Researcher: The target is a peptidylprolyl isomerase: MRFFTLFSVALTSLLSTSALAAEEVKPNGLKIEVTHEVKCNRPTKNGDNIEMHYSGYLLDGTKFDASYDRGSPLTFKLGTGRVIKGWDQGLQDMCIGEKRKLTIPPSLAYGQRAVGPIPAGSTLVFDTELVAISGVPKEDL

The starting nanobody, numbered sequentially along its chain, is: QVQLQESGGGLVQAGGSLRLSCAASGNTQVLDAVGWYRQAPGKEREFVAAIFSGDKTSYADSVKGRFTISRDNAKNTVYLQMNSLKPEDTAVYYCASIILNYWGQGTQVTVSS

The predicted pose of the binder on its target:
Amino acid sequence: MRFFTLFSVALTSLLSTSALAAEEVKPNGLKIEVTHEVKCNRPTKNGDNIEMHYSGYLLDGTKFDASYDRGSPLTFKLGTGRVIKGWDQGLQDMCIGEKRKLTIPPSLAYGQRAVGPIPAGSTLVFDTELVAISGVPKEDL
Amino acid sequence: QVQLQESGGGLVQAGGSLRLSCAASGNTQVLDAVGWYRQAPGKEREFVAAIFSGDKTSYADSVKGRFTISRDNAKNTVYLQMNSLKPEDTAVYYCASIILNYWGQGTQVTVSS
Repeated sequence: MRFFTLFSVALTSLLSTSALAAEEVKPNGLKIEVTHEVKCNRPTKNGDNIEMHYSGYLLDGTKFDASYDRGSPLTFKLGTGRVIKGWDQGLQDMCIGEKRKLTIPPSLAYGQRAVGPIPAGSTLVFDTELVAISGVPKEDL
Repeated sequence: QVQLQESGGGLVQAGGSLRLSCAASGNTQVLDAVGWYRQAPGKEREFVAAIFSGDKTSYADSVKGRFTISRDNAKNTVYLQMNSLKPEDTAVYYCASIILNYWGQGTQVTVSS
């Protein structure tokens, strides 16, 4: 009688879960891609005074502006028309420390008007980081 | 309340120069990215010049080589130096924050032949 020795091969699963960036494309053409996820109990809402870093690009990758070049985030009241519509819509429900890539059609940006290096009818791409919400402590979850 | 205030407009002969100023009261971040625009009678408002972070500038083709935009952070002011003025430069000139949606009330520039 020959005993068959079963060699158990332990299948080591690669634990590198590439978190696919969460992506949403709204019916109006706004594309929202979460590039660094943060969980929180108190995300952004309309009326918040927020501090945000950004880098802005044309579709061809040309950078036209960045808050990092000034060394301070931009402060504004969210959802009140202080910024382009694509920001007021794309920065909702955002946690402190979260990063998003916004792809913004011209109807939600500057439309058919040229603005400096931004041609008329430009789709814009923004890398954004939420630095702070006024009166809201950063959560350590 | 945040306000942008243009100044330095007026009447000038063709070939002359003017320097426009755009000063912010209140929140100085409105000057972080600034555009100059102009509107002639019966025309739509058009882009003239912009200054962005890192003092990157851009100009409309019609003003390149004649107009210079600059920033003085110590004075919280953006300037538009307008040289070699032509009658077609006659307009109301506005400064505006590009990233924050604030506009000045405008300053009249009139270039006579």

Modeller: Every structure and change in binding here comes from a computed prediction, not a measurement.

Researcher: The binder's F52, in CDR2, rests against target D65 and P117. For predicted binding, is the F52Y mutant an upgrade or a downgrade?

Modeller: A downgrade. The mutant has no reliable predicted placement on the target. Tyrosine adds only a hydroxyl, so the site may lack room or a partner for that group.

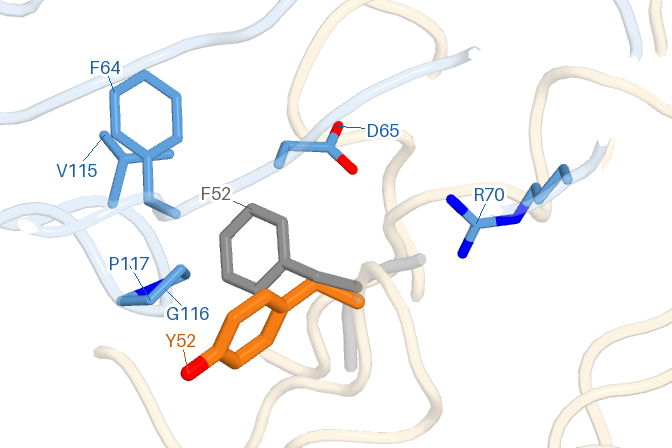
F52Y near target F64, D65 and P117, with the old side chain gray, the new one orange and target residues blue. The close-ups each come from a single predicted structure, whose polar contacts are dashed; the discussion ignores those that don't recur across predictions.

Researcher: The binder's G54, also in CDR2, has no steady target contact. Does predicted binding get worse or better with G54E?

Modeller: Most likely neither, so glycine stays. The glutamate touches target D69, bringing two negative charges together, and binder N101 loses a backbone hydrogen bond to target R82. The added packing may offset those costs.

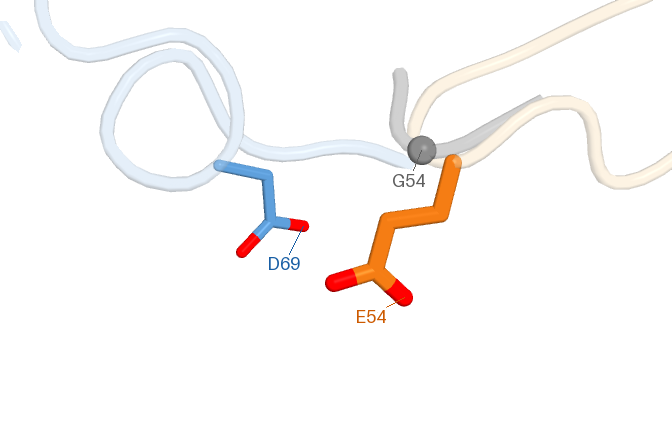
G54E beside target D69.

Researcher: In CDR1, binder D32 packs against target R70 and forms a salt bridge with it. Is D32Y a gain-of-affinity substitution in the predictions?

Modeller: No, predicted affinity is about the same, and aspartate stays. Tyrosine lies against target R70 and L74 and hydrogen-bonds to S72, while binder Q29 gains contact with target T75. These gains plausibly compensate for losing both the salt bridge and a backbone hydrogen bond from binder N101 to target R82.

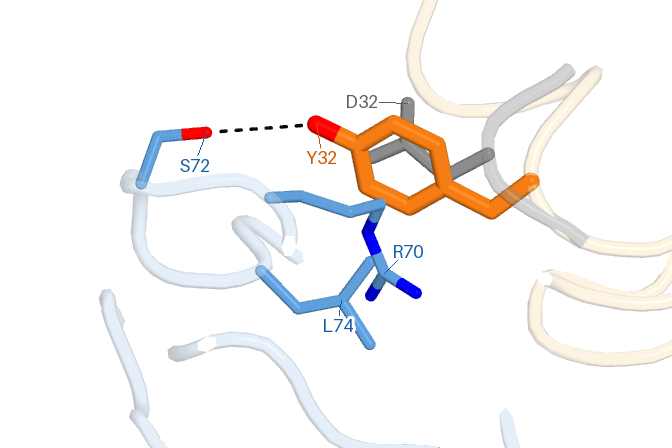
D32Y with target R70, S72 and L74.

Researcher: Binder S53, in CDR2, hydrogen-bonds to target D65 and R70. Binder Y102, in CDR3, touches and hydrogen-bonds to target R82. Is predicted binding better after S53D+Y102S, or not?

Modeller: Not. It's far worse, with no dependable bound arrangement. Aspartate could repel target D65, and serine is probably too short to cover R82 as tyrosine does. Either or both could be responsible.

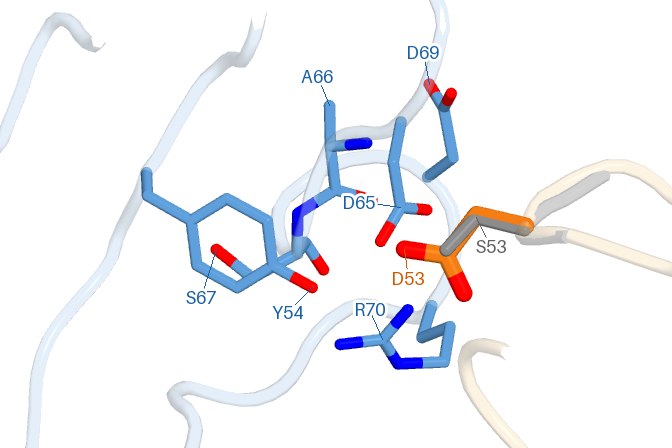
S53D, overlaid on the earlier design's pose, near target D65, D69 and R70.

Researcher: The binder's I99, in CDR3, sits against target Y54. Weaker or stronger in the model: the binder with I99S?

Modeller: Much weaker, and its position on the target becomes uncertain. This part of the target is rich in aromatic rings, and a small polar serine would likely leave their nonpolar surfaces uncovered.

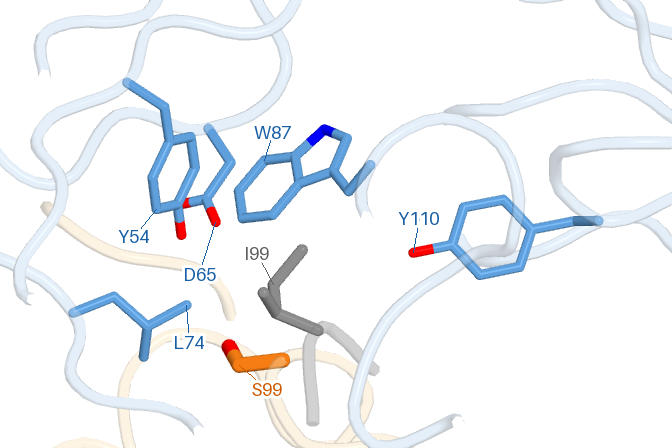
I99S, superimposed on the earlier design's pose, among target Y54, W87 and Y110.

Researcher: In CDR3, binder N101 hydrogen-bonds to the backbone of target G81, touches R82 and bonds to it through its own backbone. Binder Y102 also holds target R82. For predicted binding, is N101W+Y102E an upgrade or a downgrade?

Modeller: A large downgrade, and no trustworthy complex emerges. Tryptophan may crowd the close backbone pairing, while glutamate, though opposite in charge to arginine, gives up the ring that packs against it. The two effects can't be separated.

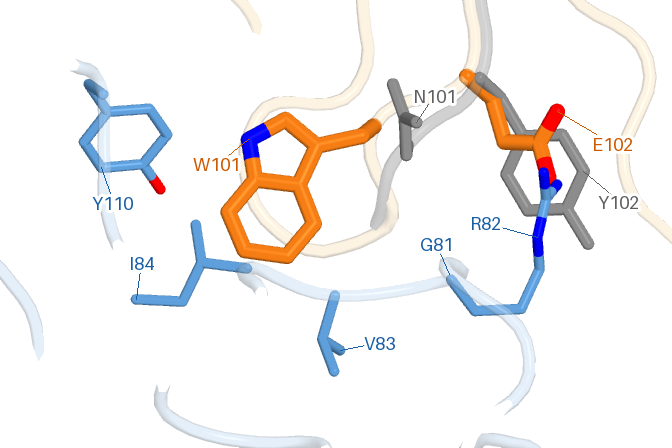
N101W+Y102E, laid onto the earlier design's pose, beside target G81, R82 and V83.

Researcher: Binder S58, in CDR2, touches target G116. Binder I98, in CDR3, contacts target Y110 and V115, and its backbone hydrogen-bonds to Y110. Does predicted binding get worse or better with S58D+I98L?

Modeller: Worse, most likely. Leucine keeps the hydrogen bond and target V115 but stops packing against Y110. Aspartate touches target G116 and P117, binder Y37 reaches target R113, and binder I99 reaches target L74. The lost packing, or a charge against a nonpolar loop, may outweigh those additions.

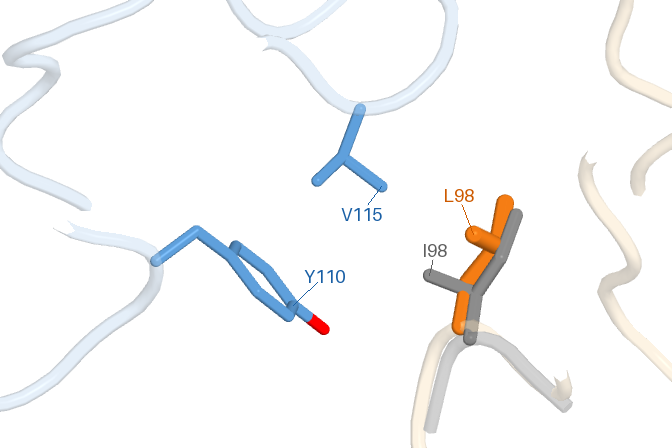
I98L with target Y110 and V115.

Researcher: Binder S53 bonds to target D65 and R70, and binder L100, in CDR3, leans on target L74. Is S53Y+L100Y expected to gain affinity?

Modeller: No, it sharply reduces predicted affinity, leaving no clear docking to inspect. Both substitutions add bulk, so crowding at either site is a reasonable guess.

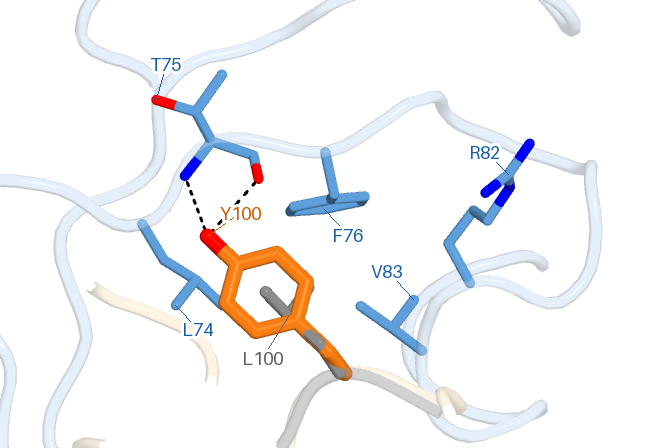
L100Y near target L74, F76, R82 and V83.

Researcher: The binder's Q29, in CDR1, hydrogen-bonds to the backbone of target P73 and T75 and rests on L74. Is predicted binding better after Q29T, or not?

Modeller: Not. It's much worse, and the binder can't be placed with confidence. Threonine can form hydrogen bonds too, but it is short and branched, and probably can't bridge the backbone groups that glutamine's amide reaches.

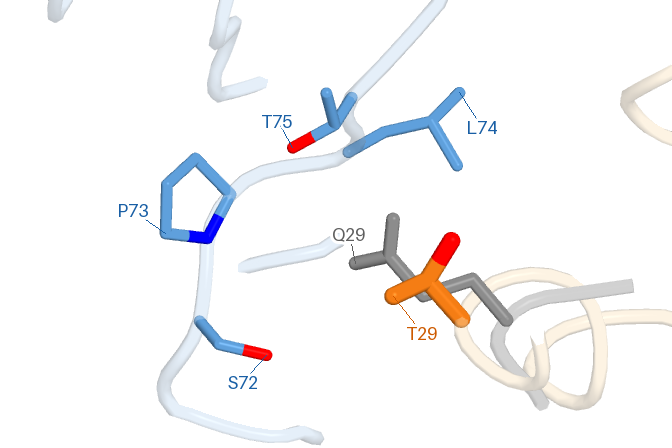
Q29T, overlaid on the earlier design's pose, alongside target P73, L74 and T75.

Researcher: Binder I99 contacts target Y54. Weaker or stronger in the model: the binder with I99P?

Modeller: Weaker, with the bound geometry unresolved. Proline is nonpolar, but it has less reach and constrains the backbone, which may keep CDR3 from settling against the target's rings.

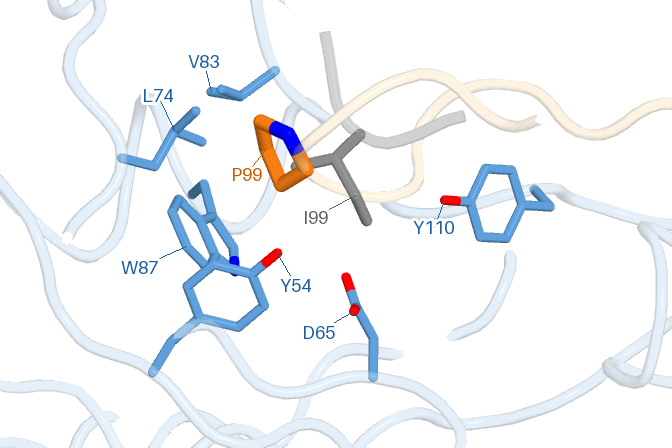
I99P among target Y54, W87 and Y110.

Researcher: Binder L100 lies against target L74. For predicted binding, is the L100T mutant an upgrade or a downgrade?

Modeller: A downgrade, so the starting nanobody remains the best design so far. The pose is too uncertain to give contacts, but a smaller, more polar threonine would presumably match the target's leucine less well.

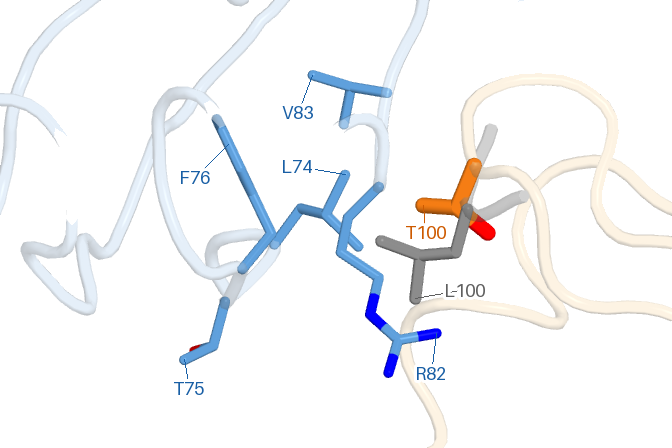
L100T near target L74, F76 and V83.

Researcher: Binder K56, in CDR2, only grazes target K63, and binder I99 touches target Y54. Does predicted binding get worse or better with K56R+I99M?

Modeller: Far better, most likely, and this becomes the best design so far. Methionine keeps target Y54 and also reaches W87 and F126. Arginine hydrogen-bonds to the backbone of target F64, which binder F52 now touches too. A long, flexible, nonpolar side chain seems to suit the aromatic pocket, though neither substitution can take the credit alone.

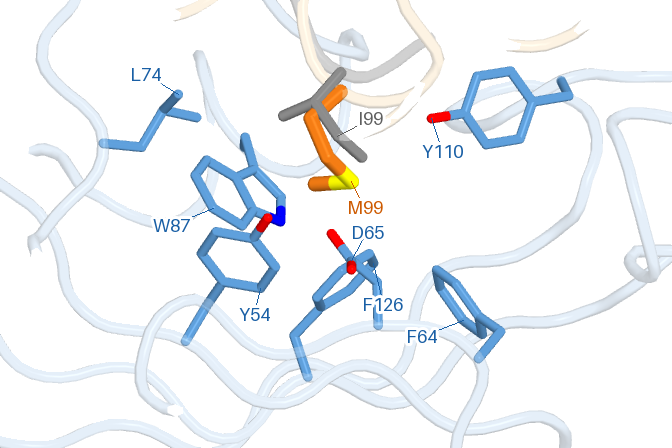
I99M among target Y54, W87 and F126.

Researcher: In that design, binder M99 contacts target Y54, W87 and F126, while binder Q29 bonds to the backbone of target P73 and T75. Is Q29Y+M99K expected to gain affinity?

Modeller: No, predicted affinity drops steeply, and no convincing pose remains. Lysine resembles methionine in shape but would bury a charge in the pocket, and tyrosine lacks glutamine's amide. Either might explain the drop.

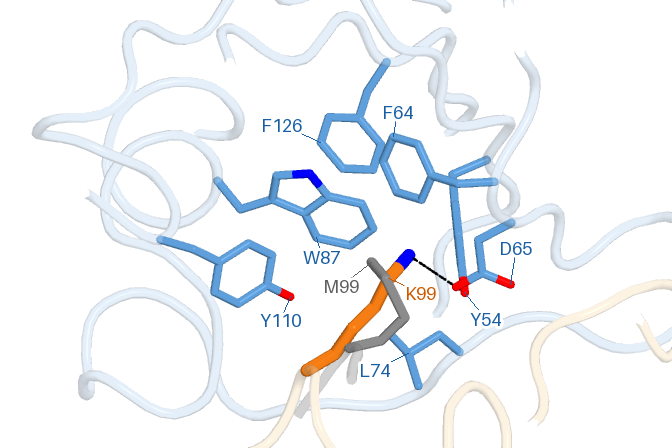
M99K with target Y54, W87 and F126.

Researcher: Binder S53 now hydrogen-bonds to target D65 through both backbone and side chain, and touches and bonds to R70. Is predicted binding better after S53K, or not?

Modeller: Not. It's far worse. Lysine still touches target R70, but those hydrogen bonds all disappear. Although target D65 offers an opposite charge, the site seems to need serine's compact hydroxyl, and R70 may repel the lysine.

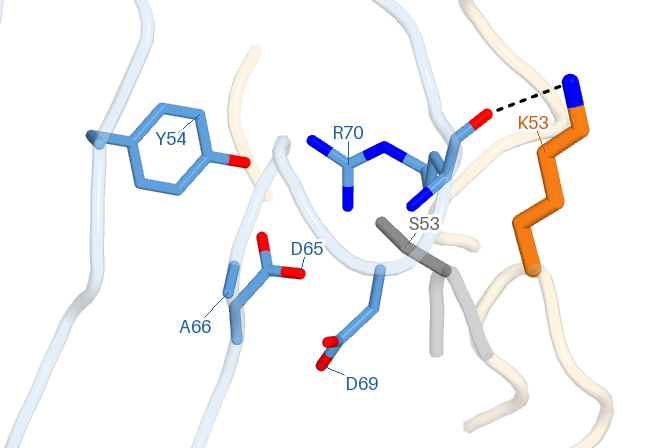
S53K near target D65, D69 and R70.

Researcher: In CDR2, binder A50 just brushes target G116, and binder R56 bonds to the backbone of target F64. Weaker or stronger in the model: the binder with A50N+R56M?

Modeller: Much weaker, with no settled placement. Methionine can't donate arginine's side-chain hydrogen bond, and asparagine may crowd the target loop around G116. Their individual shares are unknown.

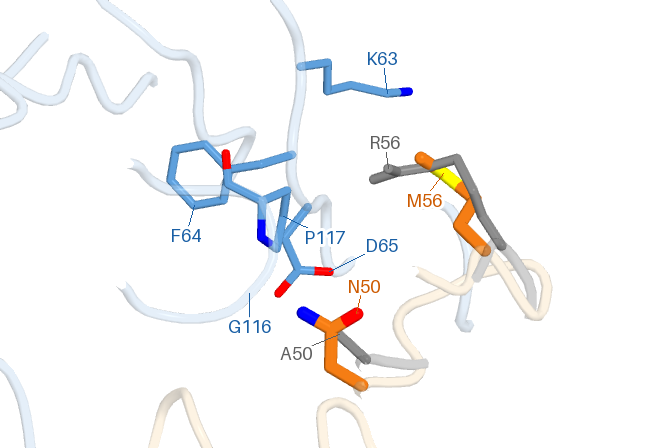
A50N+R56M with target K63, F64, G116 and P117.

Researcher: The binder's V30, in CDR1, makes no consistent contact with the target. For predicted binding, is V30A an upgrade or a downgrade?

Modeller: An upgrade, and it is carried forward with K56R+I99M. Alanine makes no steady contact either, though binder R56 gains a hydrogen bond to the backbone of target K63. The local contacts don't explain the improvement; perhaps the smaller side chain lets the loop settle differently.

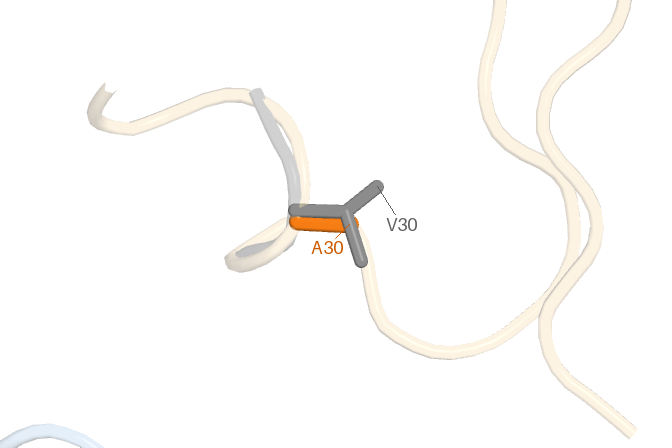
V30A, with no target residue close enough to be drawn.

Researcher: Binder D32 forms its salt bridge with target R70, and binder R56 bonds to the backbone of target K63. Does predicted binding get worse or better with D32Y+R56K?

Modeller: Worse, most likely. Tyrosine touches target R70 and L74 and bonds to the backbone of S72, but lysine hardly reaches K63. Binder Q29 adds contacts with target T75, while the binder's framework F47 loses target V115. Since D32Y alone is about neutral, the lost arginine is the likelier cause, although that comparison comes from the starting design.

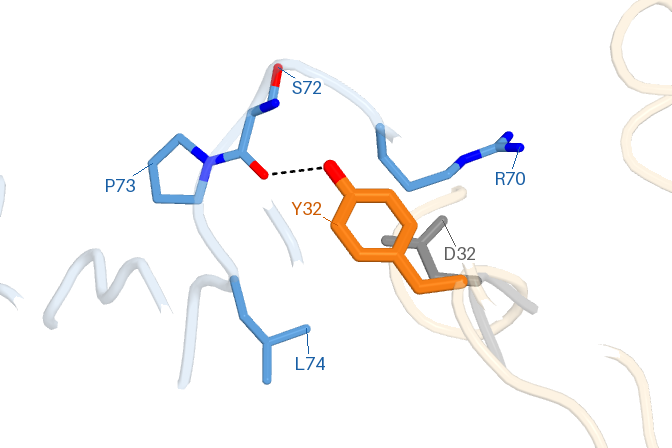
D32Y beside target R70, S72 and L74.

Researcher: Binder F52 packs against target F64, D65 and P117. Is F52M a gain-of-affinity substitution in the predictions?

Modeller: Yes, predicted affinity improves, and the substitution is kept. Methionine touches the same target residues, while binder F47 loses target V115 and binder S58 loses target G116. Those contacts don't account for the gain, but a flexible chain may fit this surface more comfortably than a rigid ring.

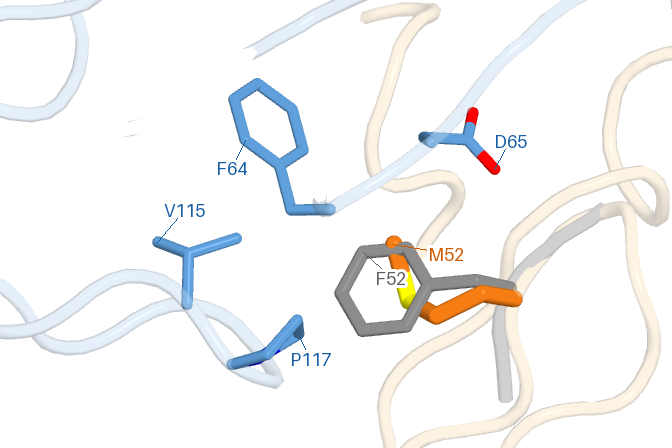
F52M with target F64, D65 and P117.

Researcher: Which design is best overall?

Modeller: The one with V30A+F52M+K56R+I99M. It has a confidently modelled interface and is predicted to bind far better than the starting nanobody: QVQLQESGGGLVQAGGSLRLSCAASGNTQALDAVGWYRQAPGKEREFVAAIMSGDRTSYADSVKGRFTISRDNAKNTVYLQMNSLKPEDTAVYYCASIMLNYWGQGTQVTVSS

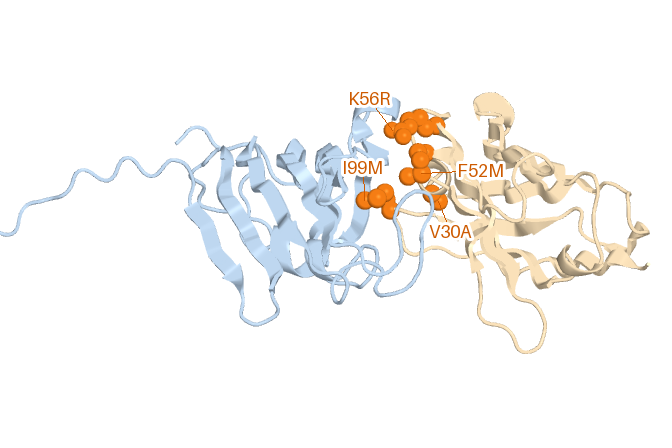
The whole final complex, with the target pale blue, the binder pale orange and the side chains that differ from the start as orange spheres.

Researcher: What does this target want from a binder?

Modeller: The predictions favor a nonpolar stretch of CDR3, with binder M99 among target Y54, W87 and F126, binder I98 against target V115, and binder L100 against target L74. They also prefer methionine to phenylalanine or tyrosine at binder position 52, and alanine to valine at 30.

Around that core, they favor polar groups with suitable reach. Binder Q29 and R56 bond to the target's backbone, compact binder S53 bonds to target D65, and binder N101 and Y102 hold target R82. Support for binder R56, I98, M99, N101 and Y102 comes from paired substitutions, so their separate contributions are less certain. Binder positions 32 and 54 tolerate tyrosine and glutamate respectively, without benefit.

In the binder, the predictions argue against threonine at 29 or 100, serine or proline at 99, and lysine at 53. More tentatively, they disfavor a charge at 99 and bulky rings at 29, 53, 100 or 101.